User: The target is an archaeal Roadblock/LAMTOR2 domain-containing protein: MNDQAVQMLEKILDINENIYGVALIDGKGKVLAQTGNWDIRKDAPGVLATWNANQGSVSILGIRYIVVENIPERLIATNPTGKGHVIALTAGPAKLVVYINPAIGPTQVLNDVYMSALRLAKVL

The starting nanobody, numbered sequentially along its chain, is: QVQLQESGGGLVQAGGSLRLSCAASGSTSGIDRMGWYRQAPGKQRELVAAISSEGYTSYANSVKGRFTISRDNAANTVYLQMNSLKPEDTAVYYCNVRVSRNGPILERYWGQGTQVTVSS

The predicted pose of the binder on its target:
Amino acid sequence: MNDQAVQMLEKILDINENIYGVALIDGKGKVLAQTGNWDIRKDAPGVLATWNANQGSVSILGIRYIVVENIPERLIATNPTGKGHVIALTAGPAKLVVYINPAIGPTQVLNDVYMSALRLAKVL
Amino acid sequence: QVQLQESGGGLVQAGGSLRLSCAASGSTSGIDRMGWYRQAPGKQRELVAAISSEGYTSYANSVKGRFTISRDNAANTVYLQMNSLKPEDTAVYYCNVRVSRNGPILERYWGQGTQVTVSS
């Protein structure tokens, strides 16, 4: 199961080159799986806290992201000095969290991230 | 900077086999995933197979059971063994490497491509 989840996350990186890192977390902020280049285990609880409490920013691996959209279905945050973007989406009982190339707008990958979250939801 | 050298393409009859190779050189520290993509005329580039530095593989459904990806970590070389080739496998095959250096940013490098043509 963990190997299958990791392979599914790695496929997300293969599909869209503008996605730099992927993690899957549970409703309490525990990382269930992640791509090896983006270890957010220390910061994942803060992502949920920011999302659930409608906070204005979240820090991941020393980068501060300003929240630009927060709805129950998704969180979008961006670093104002060009260090990238973060999108979090619900994937069934889990949350899919992705790190995005600063050179594009975060919504340019949203469809691929959304479809990936749907595929994950089917097997969780 | 990473340079990629592909080899092994060519013309083969249906049912035949080819083995593609791609050697990476230059700033190769931090290569964490190597793979093969293909693009047929009029189609989008698609993933064929990828392999991580830890050996985890991913395959397109259309090639599962026929293609095998492998890598030689010491040589920074990735291979694609293509068996039971079909005319539908005809495409330009591109090597790709993914590099993680410092922090979460990924670099991606592409080869020039090698033609694979499968005749009836």
């Amino acid at each position: 199961m963990n190997d299958q989840a990791v392979q599914m996350l790695e496929k997300i990186l293969d599909i869209n080159e503008n996605i730099y890192g992927v993690a899957l977390i549970d409703g309490k902020g525990k990382v269930l799986a992640q791509t090896g280049n983006w270890d957010i285990r220390k910061d994942a609880p803060g992502v949920l806290a920011t999302w659930n409490a409608n906070q204005g920013s979240v820090s991941i691996l020393g980068i501060r992201y300003i929240v630009v959209e927060n709805i129950p279905e998704r969180l979008i945050a961006t670093n104002p000095t060009g260090k990238g973007h973060v999108i979090a989406l619900t994937a069934g009982p889990a949350k899919l969290v992705v790190y995005i190339n600063p050179a594009i707008g975060p919504t340019q990958v949203l469809n691929d991230v959304y479809m990936s979250a749907l595929r994950l939801a089917k097997v969780l | 900077q990473v340079q990629l050298q592909e080899s092994g393409g060519g013309l083969v009859q249906a049912g035949g086999s080819l083995r593609l190779s791609c050697a990476a050189s230059g700033s190769t520290s931090g290569i964490d995933r190597m793979g093969w993509y293909r693009q047929a005329p009029g189609k989008q580039r698609e993933l064929v197979a990828a392999i991580s530095s830890e050996g985890y593989t991913s395959y397109a459904n259309s090639v599962k059971g026929r293609f095998t990806i492998s890598r030689d970590n010491a040589a920074n070389t990735v291979y694609l063994q293509m068996n039971s080739l079909k005319p539908e496998d005809t495409a330009v095959y591109y090597c790709n490497v993914r590099v993680s250096r410092n922090g979460p940013i990924l670099e991606r490098y592409w080869g020039q491509g090698t033609q694979v043509t499968v005749s009836s």

Advisor: All the structures and binding outcomes here are computer predictions rather than measurements.

User: What happens with isoleucine in place of Ser100, a CDR3 residue that only grazes the target's Asn37?

Advisor: It is a poorer predicted binder, so the starting design remains the baseline. No reliable pose emerges. A bulky, branched side chain may fit this loop position badly.

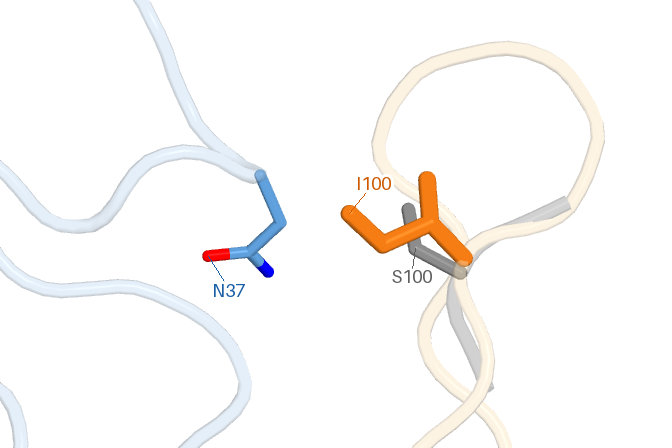
Isoleucine (new, orange) in place of Ser100 (old, gray), with the target's Asn37 (blue). Only one of the repeated predictions is pictured each time, with dashes for its possible hydrogen bonds; the description keeps to bonds found in a majority of the models.

User: And arginine in place of Ile105? This CDR3 residue brushes the target's Tyr20 and Tyr99.

Advisor: That is predicted to boost binding and becomes the baseline. Arg105 rests against Tyr20, probably because its longer chain reaches the ring more easily. Elsewhere, the binder's Ser58 gains a hydrogen bond to Asp14 and its Leu106 meets Leu13, while its Arg33 lets go of Glu10.

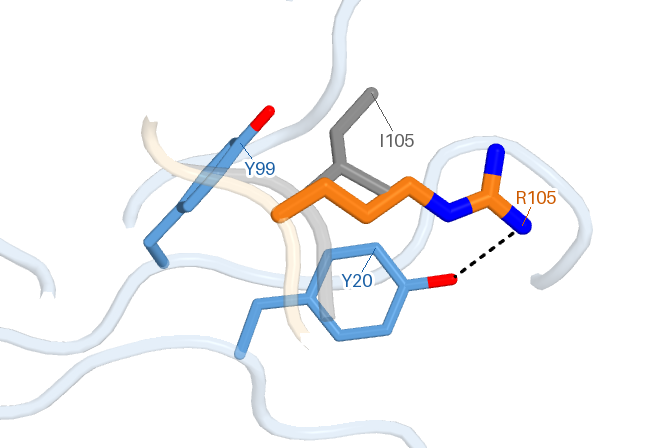
Arginine in place of Ile105, with the target's Tyr20 and Tyr99.

User: In CDR1, Arg33 lies against the target's Asp14 and forms a salt bridge with it. What about asparagine there?

Advisor: The variant is predicted to bind much more weakly and is set aside. It has no dependable pose. Asparagine is shorter and neutral, so it plausibly lacks both the reach and the charge for this acidic helix.

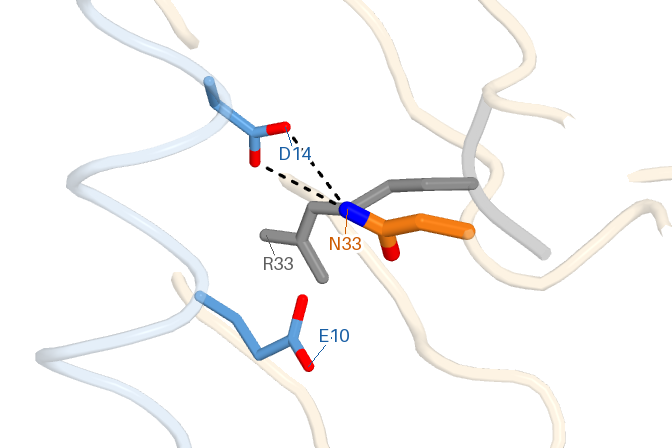
Asparagine in place of Arg33, with the target's Glu10 and Asp14.

User: Ser58 in CDR2 hydrogen-bonds to the target's Asp14. How does isoleucine fare in its place?

Advisor: It is predicted to be very harmful, and serine stays. The pose becomes uncertain. Isoleucine has no hydroxyl to offer and would likely crowd the carboxylate with nonpolar bulk.

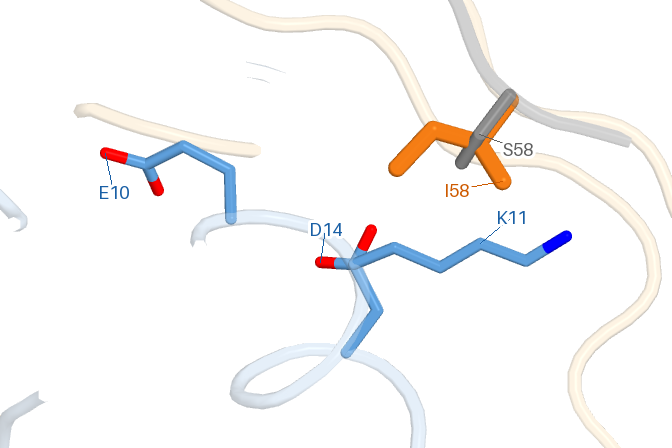
Isoleucine in place of Ser58, overlaid on the earlier design's pose, with the target's Glu10, Lys11 and Asp14.

User: Next is asparagine in place of Arg108, in CDR3. The arginine lies along the target's Glu17 and hydrogen-bonds to the backbone of Leu13, Glu17 and Ile19.

Advisor: Predicted binding diminishes sharply, so the baseline stands. No convincing pose is found. In this design, arginine's long reach to those backbone carbonyls seems to be an anchor that asparagine cannot supply.

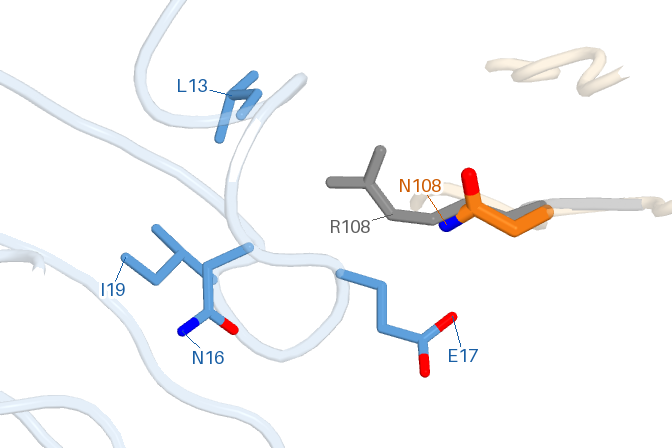
Asparagine in place of Arg108, overlaid on the earlier design's pose, with the target's Leu13, Asn16, Glu17 and Ile19.

User: What about tyrosine in place of Asp32, a CDR1 residue with no lasting contact with the target?

Advisor: This is a better predicted binder and takes over as the baseline. Tyr32 settles against the target's Glu10, Gly36 and Asn37, hydrogen-bonding to Glu10 and the Gly36 backbone. It probably helps by filling unused space and removing a negative charge near an acidic surface.

The binder's other contacts rearrange too. Arg33 regains its salt bridge with Glu10 as Arg98 loses its own, Glu54 comes close to the like-charged Glu10, and Arg108 gives up its bonds to the Leu13 and Glu17 backbone.

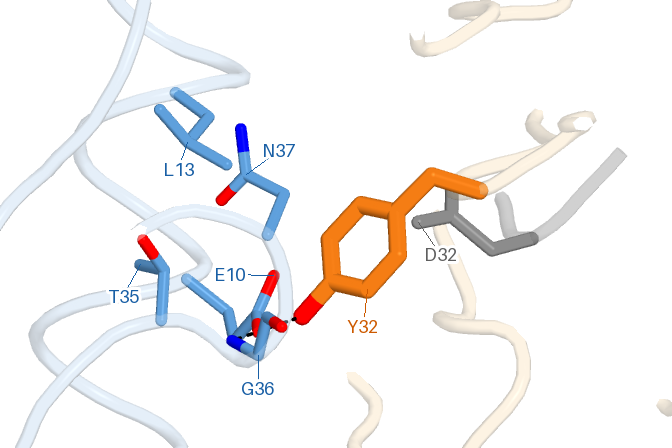
Tyrosine in place of Asp32, with the target's Glu10, Leu13, Gly36 and Asn37.

User: This round puts asparagine in place of Arg108 on the new baseline, where the arginine lies against the target's Glu17 in a salt bridge. What follows?

Advisor: Here the change is predicted to be harmless, though it brings no gain and is not kept. Asn108 hardly reaches Glu17, while the binder's Arg98 picks up a bond to the Ile19 backbone. With Tyr32 present and Arg98 holding that stretch of backbone, Arg108 apparently matters less. The cost of a change can depend on the rest of the design.

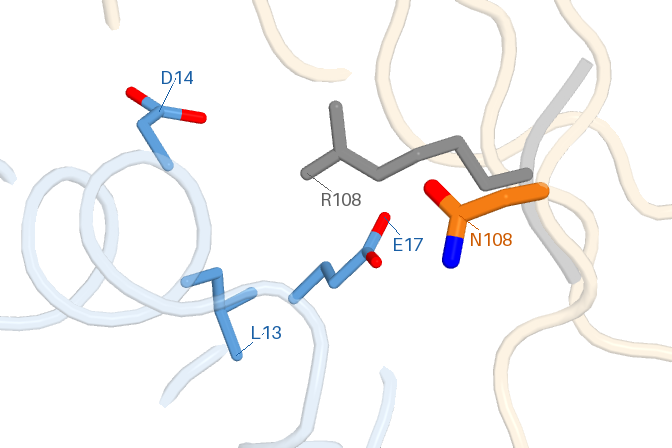
Asparagine in place of Arg108, with the target's Leu13, Asp14 and Glu17.

User: Arg98, in CDR3, hydrogen-bonds to the backbone of the target's Leu13 and Glu17. How about tryptophan in its place?

Advisor: That gives a far poorer predicted binder, and arginine stays. Trp98 only skims Leu13 and Ile19, without the backbone bonds. The binder's Arg33 also stops leaning on Asp14, and its Tyr37 loses a bond to that residue's backbone. A rigid, neutral ring seems ill suited to carbonyls at a helix end, which tend to favor positive charge.

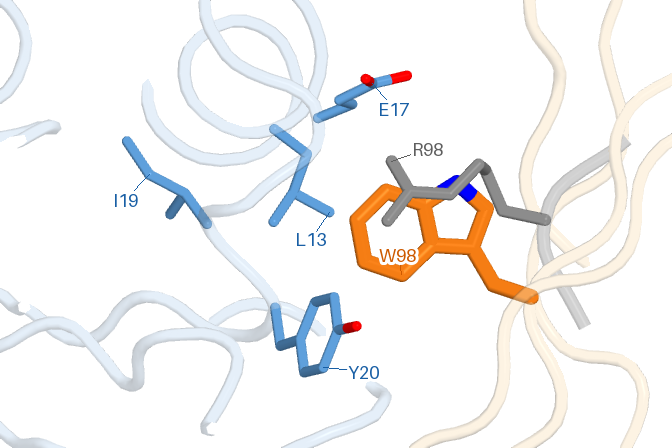
Tryptophan in place of Arg98, with the target's Leu13, Glu17, Ile19 and Tyr20.

User: And methionine in place of Arg105, which rests on the target's Tyr20?

Advisor: Predicted binding is essentially unchanged, and the baseline keeps arginine. Methionine lies on Tyr20 too, suggesting that a long, flexible chain matters here more than charge.

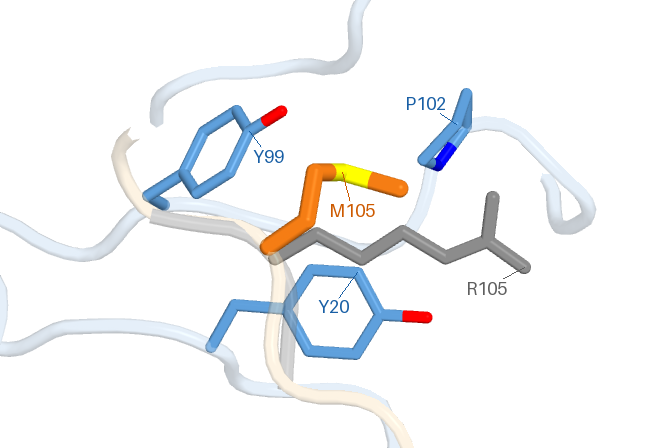
Methionine in place of Arg105, with the target's Tyr20 and Tyr99.

User: Leu106 in CDR3 nestles among the target's Leu13, Tyr20 and Asn37. What does aspartate do there?

Advisor: It is predicted to diminish binding greatly and is dropped. Asp106 retains only Tyr20, and the binder's Tyr32 trades its bonds to Glu10 and Gly36 for one to Asn37. Burying a charge in this largely nonpolar spot is probably costly.

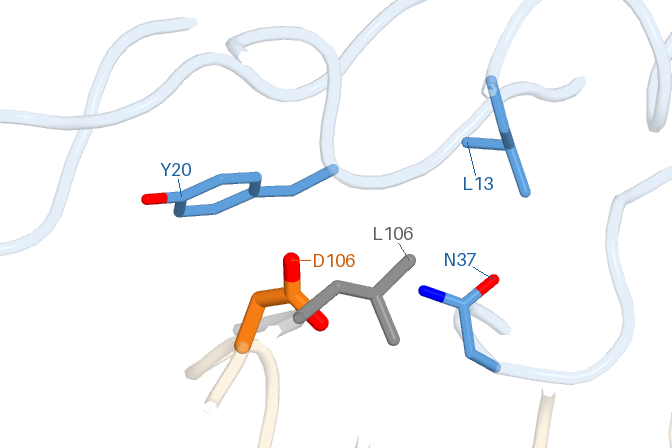
Aspartate in place of Leu106, with the target's Leu13, Tyr20 and Asn37.

User: What about tyrosine in place of that same Leu106?

Advisor: This variant is predicted to bind more weakly, so leucine remains. Tyr106 touches the target's Tyr20 and Tyr99 and bonds to the Asn37 backbone, but it leaves Leu13. The pose shifts, and the binder's Tyr32 loses its bonds to Glu10 and Gly36. The ring may be too large to sit where leucine does.

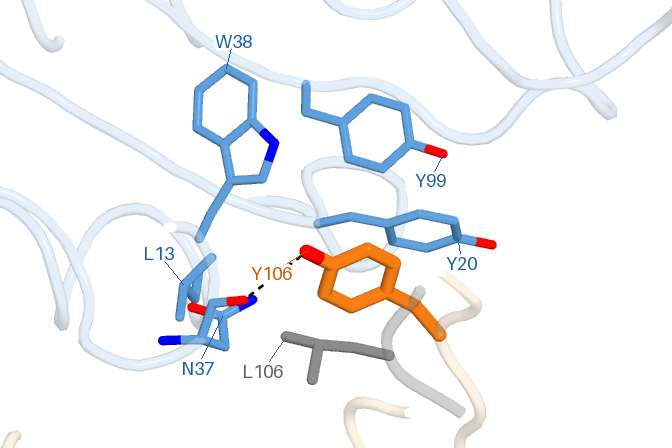
Tyrosine in place of Leu106, with the target's Leu13, Tyr20, Asn37 and Tyr99.

User: And isoleucine in place of Leu106?

Advisor: The change is predicted to be strongly harmful and is not kept. Ile106 makes only glancing contact with the target's Leu13, Tyr20 and Asn37, and the pose moves. Isoleucine is as large as leucine but branches nearer the backbone, so the site appears to need shape as well as hydrophobicity.

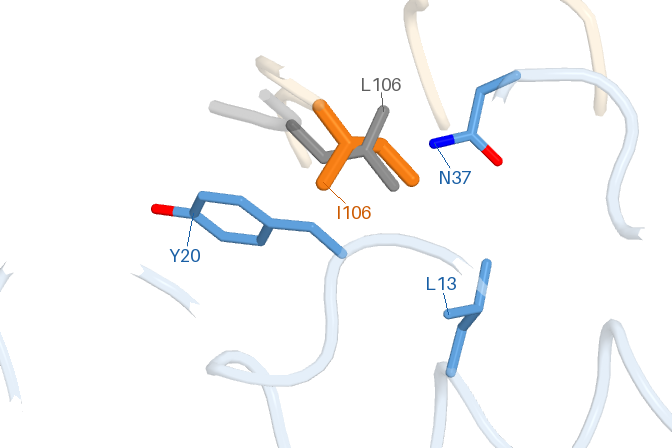
Isoleucine in place of Leu106, with the target's Leu13, Tyr20 and Asn37.

User: Ser52 in CDR2 just grazes the target's Glu10. How does alanine do in its place?

Advisor: It is a much poorer predicted binder, with no trustworthy pose, and serine stays. So faint a contact does not explain the loss. The hydroxyl might help shape CDR2.

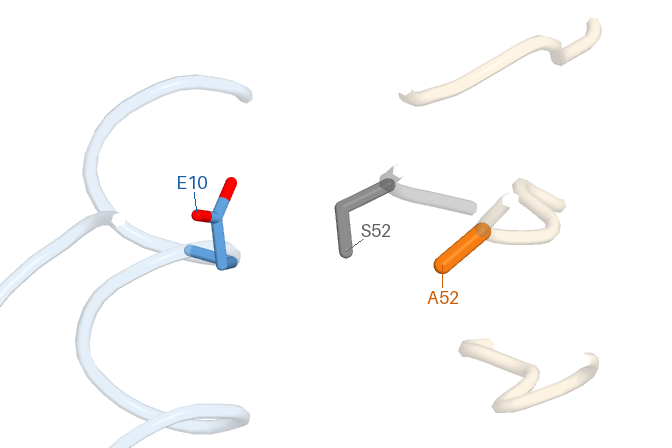
Alanine in place of Ser52, with the target's Glu10.

User: What about lysine in place of Arg98, with its bonds to the target's Leu13 and Glu17 backbone?

Advisor: The variant is predicted to bind more tightly and becomes the baseline. Lys98 lies against Leu13 and forms a salt bridge with Asp14. The binder's Arg108 returns to the Leu13 backbone, giving up its salt bridge with Glu17, and the framework residues Tyr37 and Leu47 close in on Asp14 and Lys11, respectively. Lysine keeps the charge that tryptophan lacks, and its slimmer tip may leave room for Arg108.

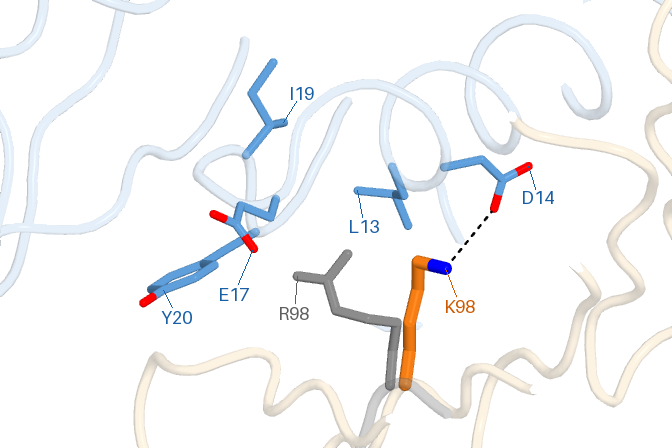
Lysine in place of Arg98, with the target's Leu13, Asp14, Glu17 and Ile19.

User: Arg33 now lies against the target's Glu10 and Asp14, forming salt bridges with both. What happens with histidine there?

Advisor: It is predicted to diminish binding, so arginine stays. His33 hydrogen-bonds to both acids and touches Leu13, but the salt bridges are gone, as is the binder's Lys98 contact with Leu13. Histidine is mostly neutral, so this result and the asparagine one both suggest a need for positive charge.

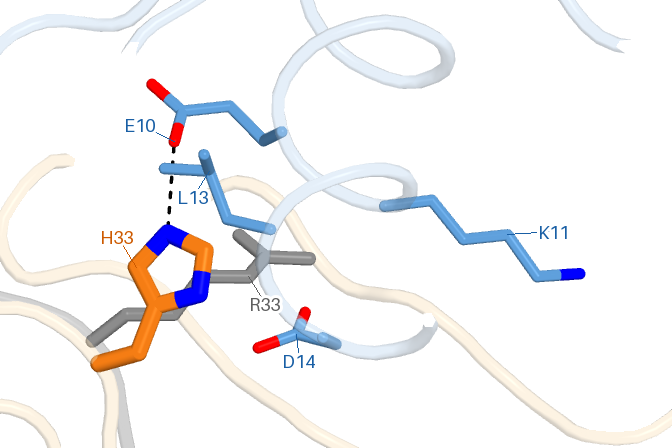
Histidine in place of Arg33, with the target's Glu10, Leu13 and Asp14.

User: Which design comes out best?

Advisor: The one carrying Tyr32, Lys98 and Arg105. It has a confidently modelled interface and is a far better predicted binder than the start.

Its sequence is: QVQLQESGGGLVQAGGSLRLSCAASGSTSGIYRMGWYRQAPGKQRELVAAISSEGYTSYANSVKGRFTISRDNAANTVYLQMNSLKPEDTAVYYCNVKVSRNGPRLERYWGQGTQVTVSS

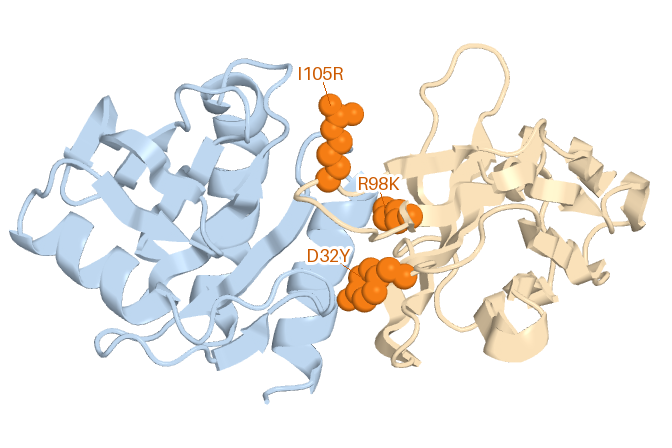
The final complex, with the target pale blue, the binder pale orange and the side chains that differ from the start as orange spheres.

User: What does this target want from a binder?

Advisor: The predictions favor positive charge facing the target's Glu10 and Asp14, from arginine at binder position 33 and lysine at 98, with Ser58 also bonding to Asp14. They favor tyrosine at 32 to span Glu10 and the Gly36 loop. Against the target's Tyr20, they prefer a long, flexible side chain at 105 and leucine at 106, which also reaches Leu13. Arg108 holds the backbone from Leu13 to Ile19, though its importance varies with the design. The binder's Tyr56 and Pro104, both untested, extend the interface to Asp3 and Tyr99, respectively.

The predictions argue against neutral replacements at 33, tryptophan at 98, isoleucine at 58 or 100, alanine at 52, and charge, extra bulk or branching near the backbone at 106.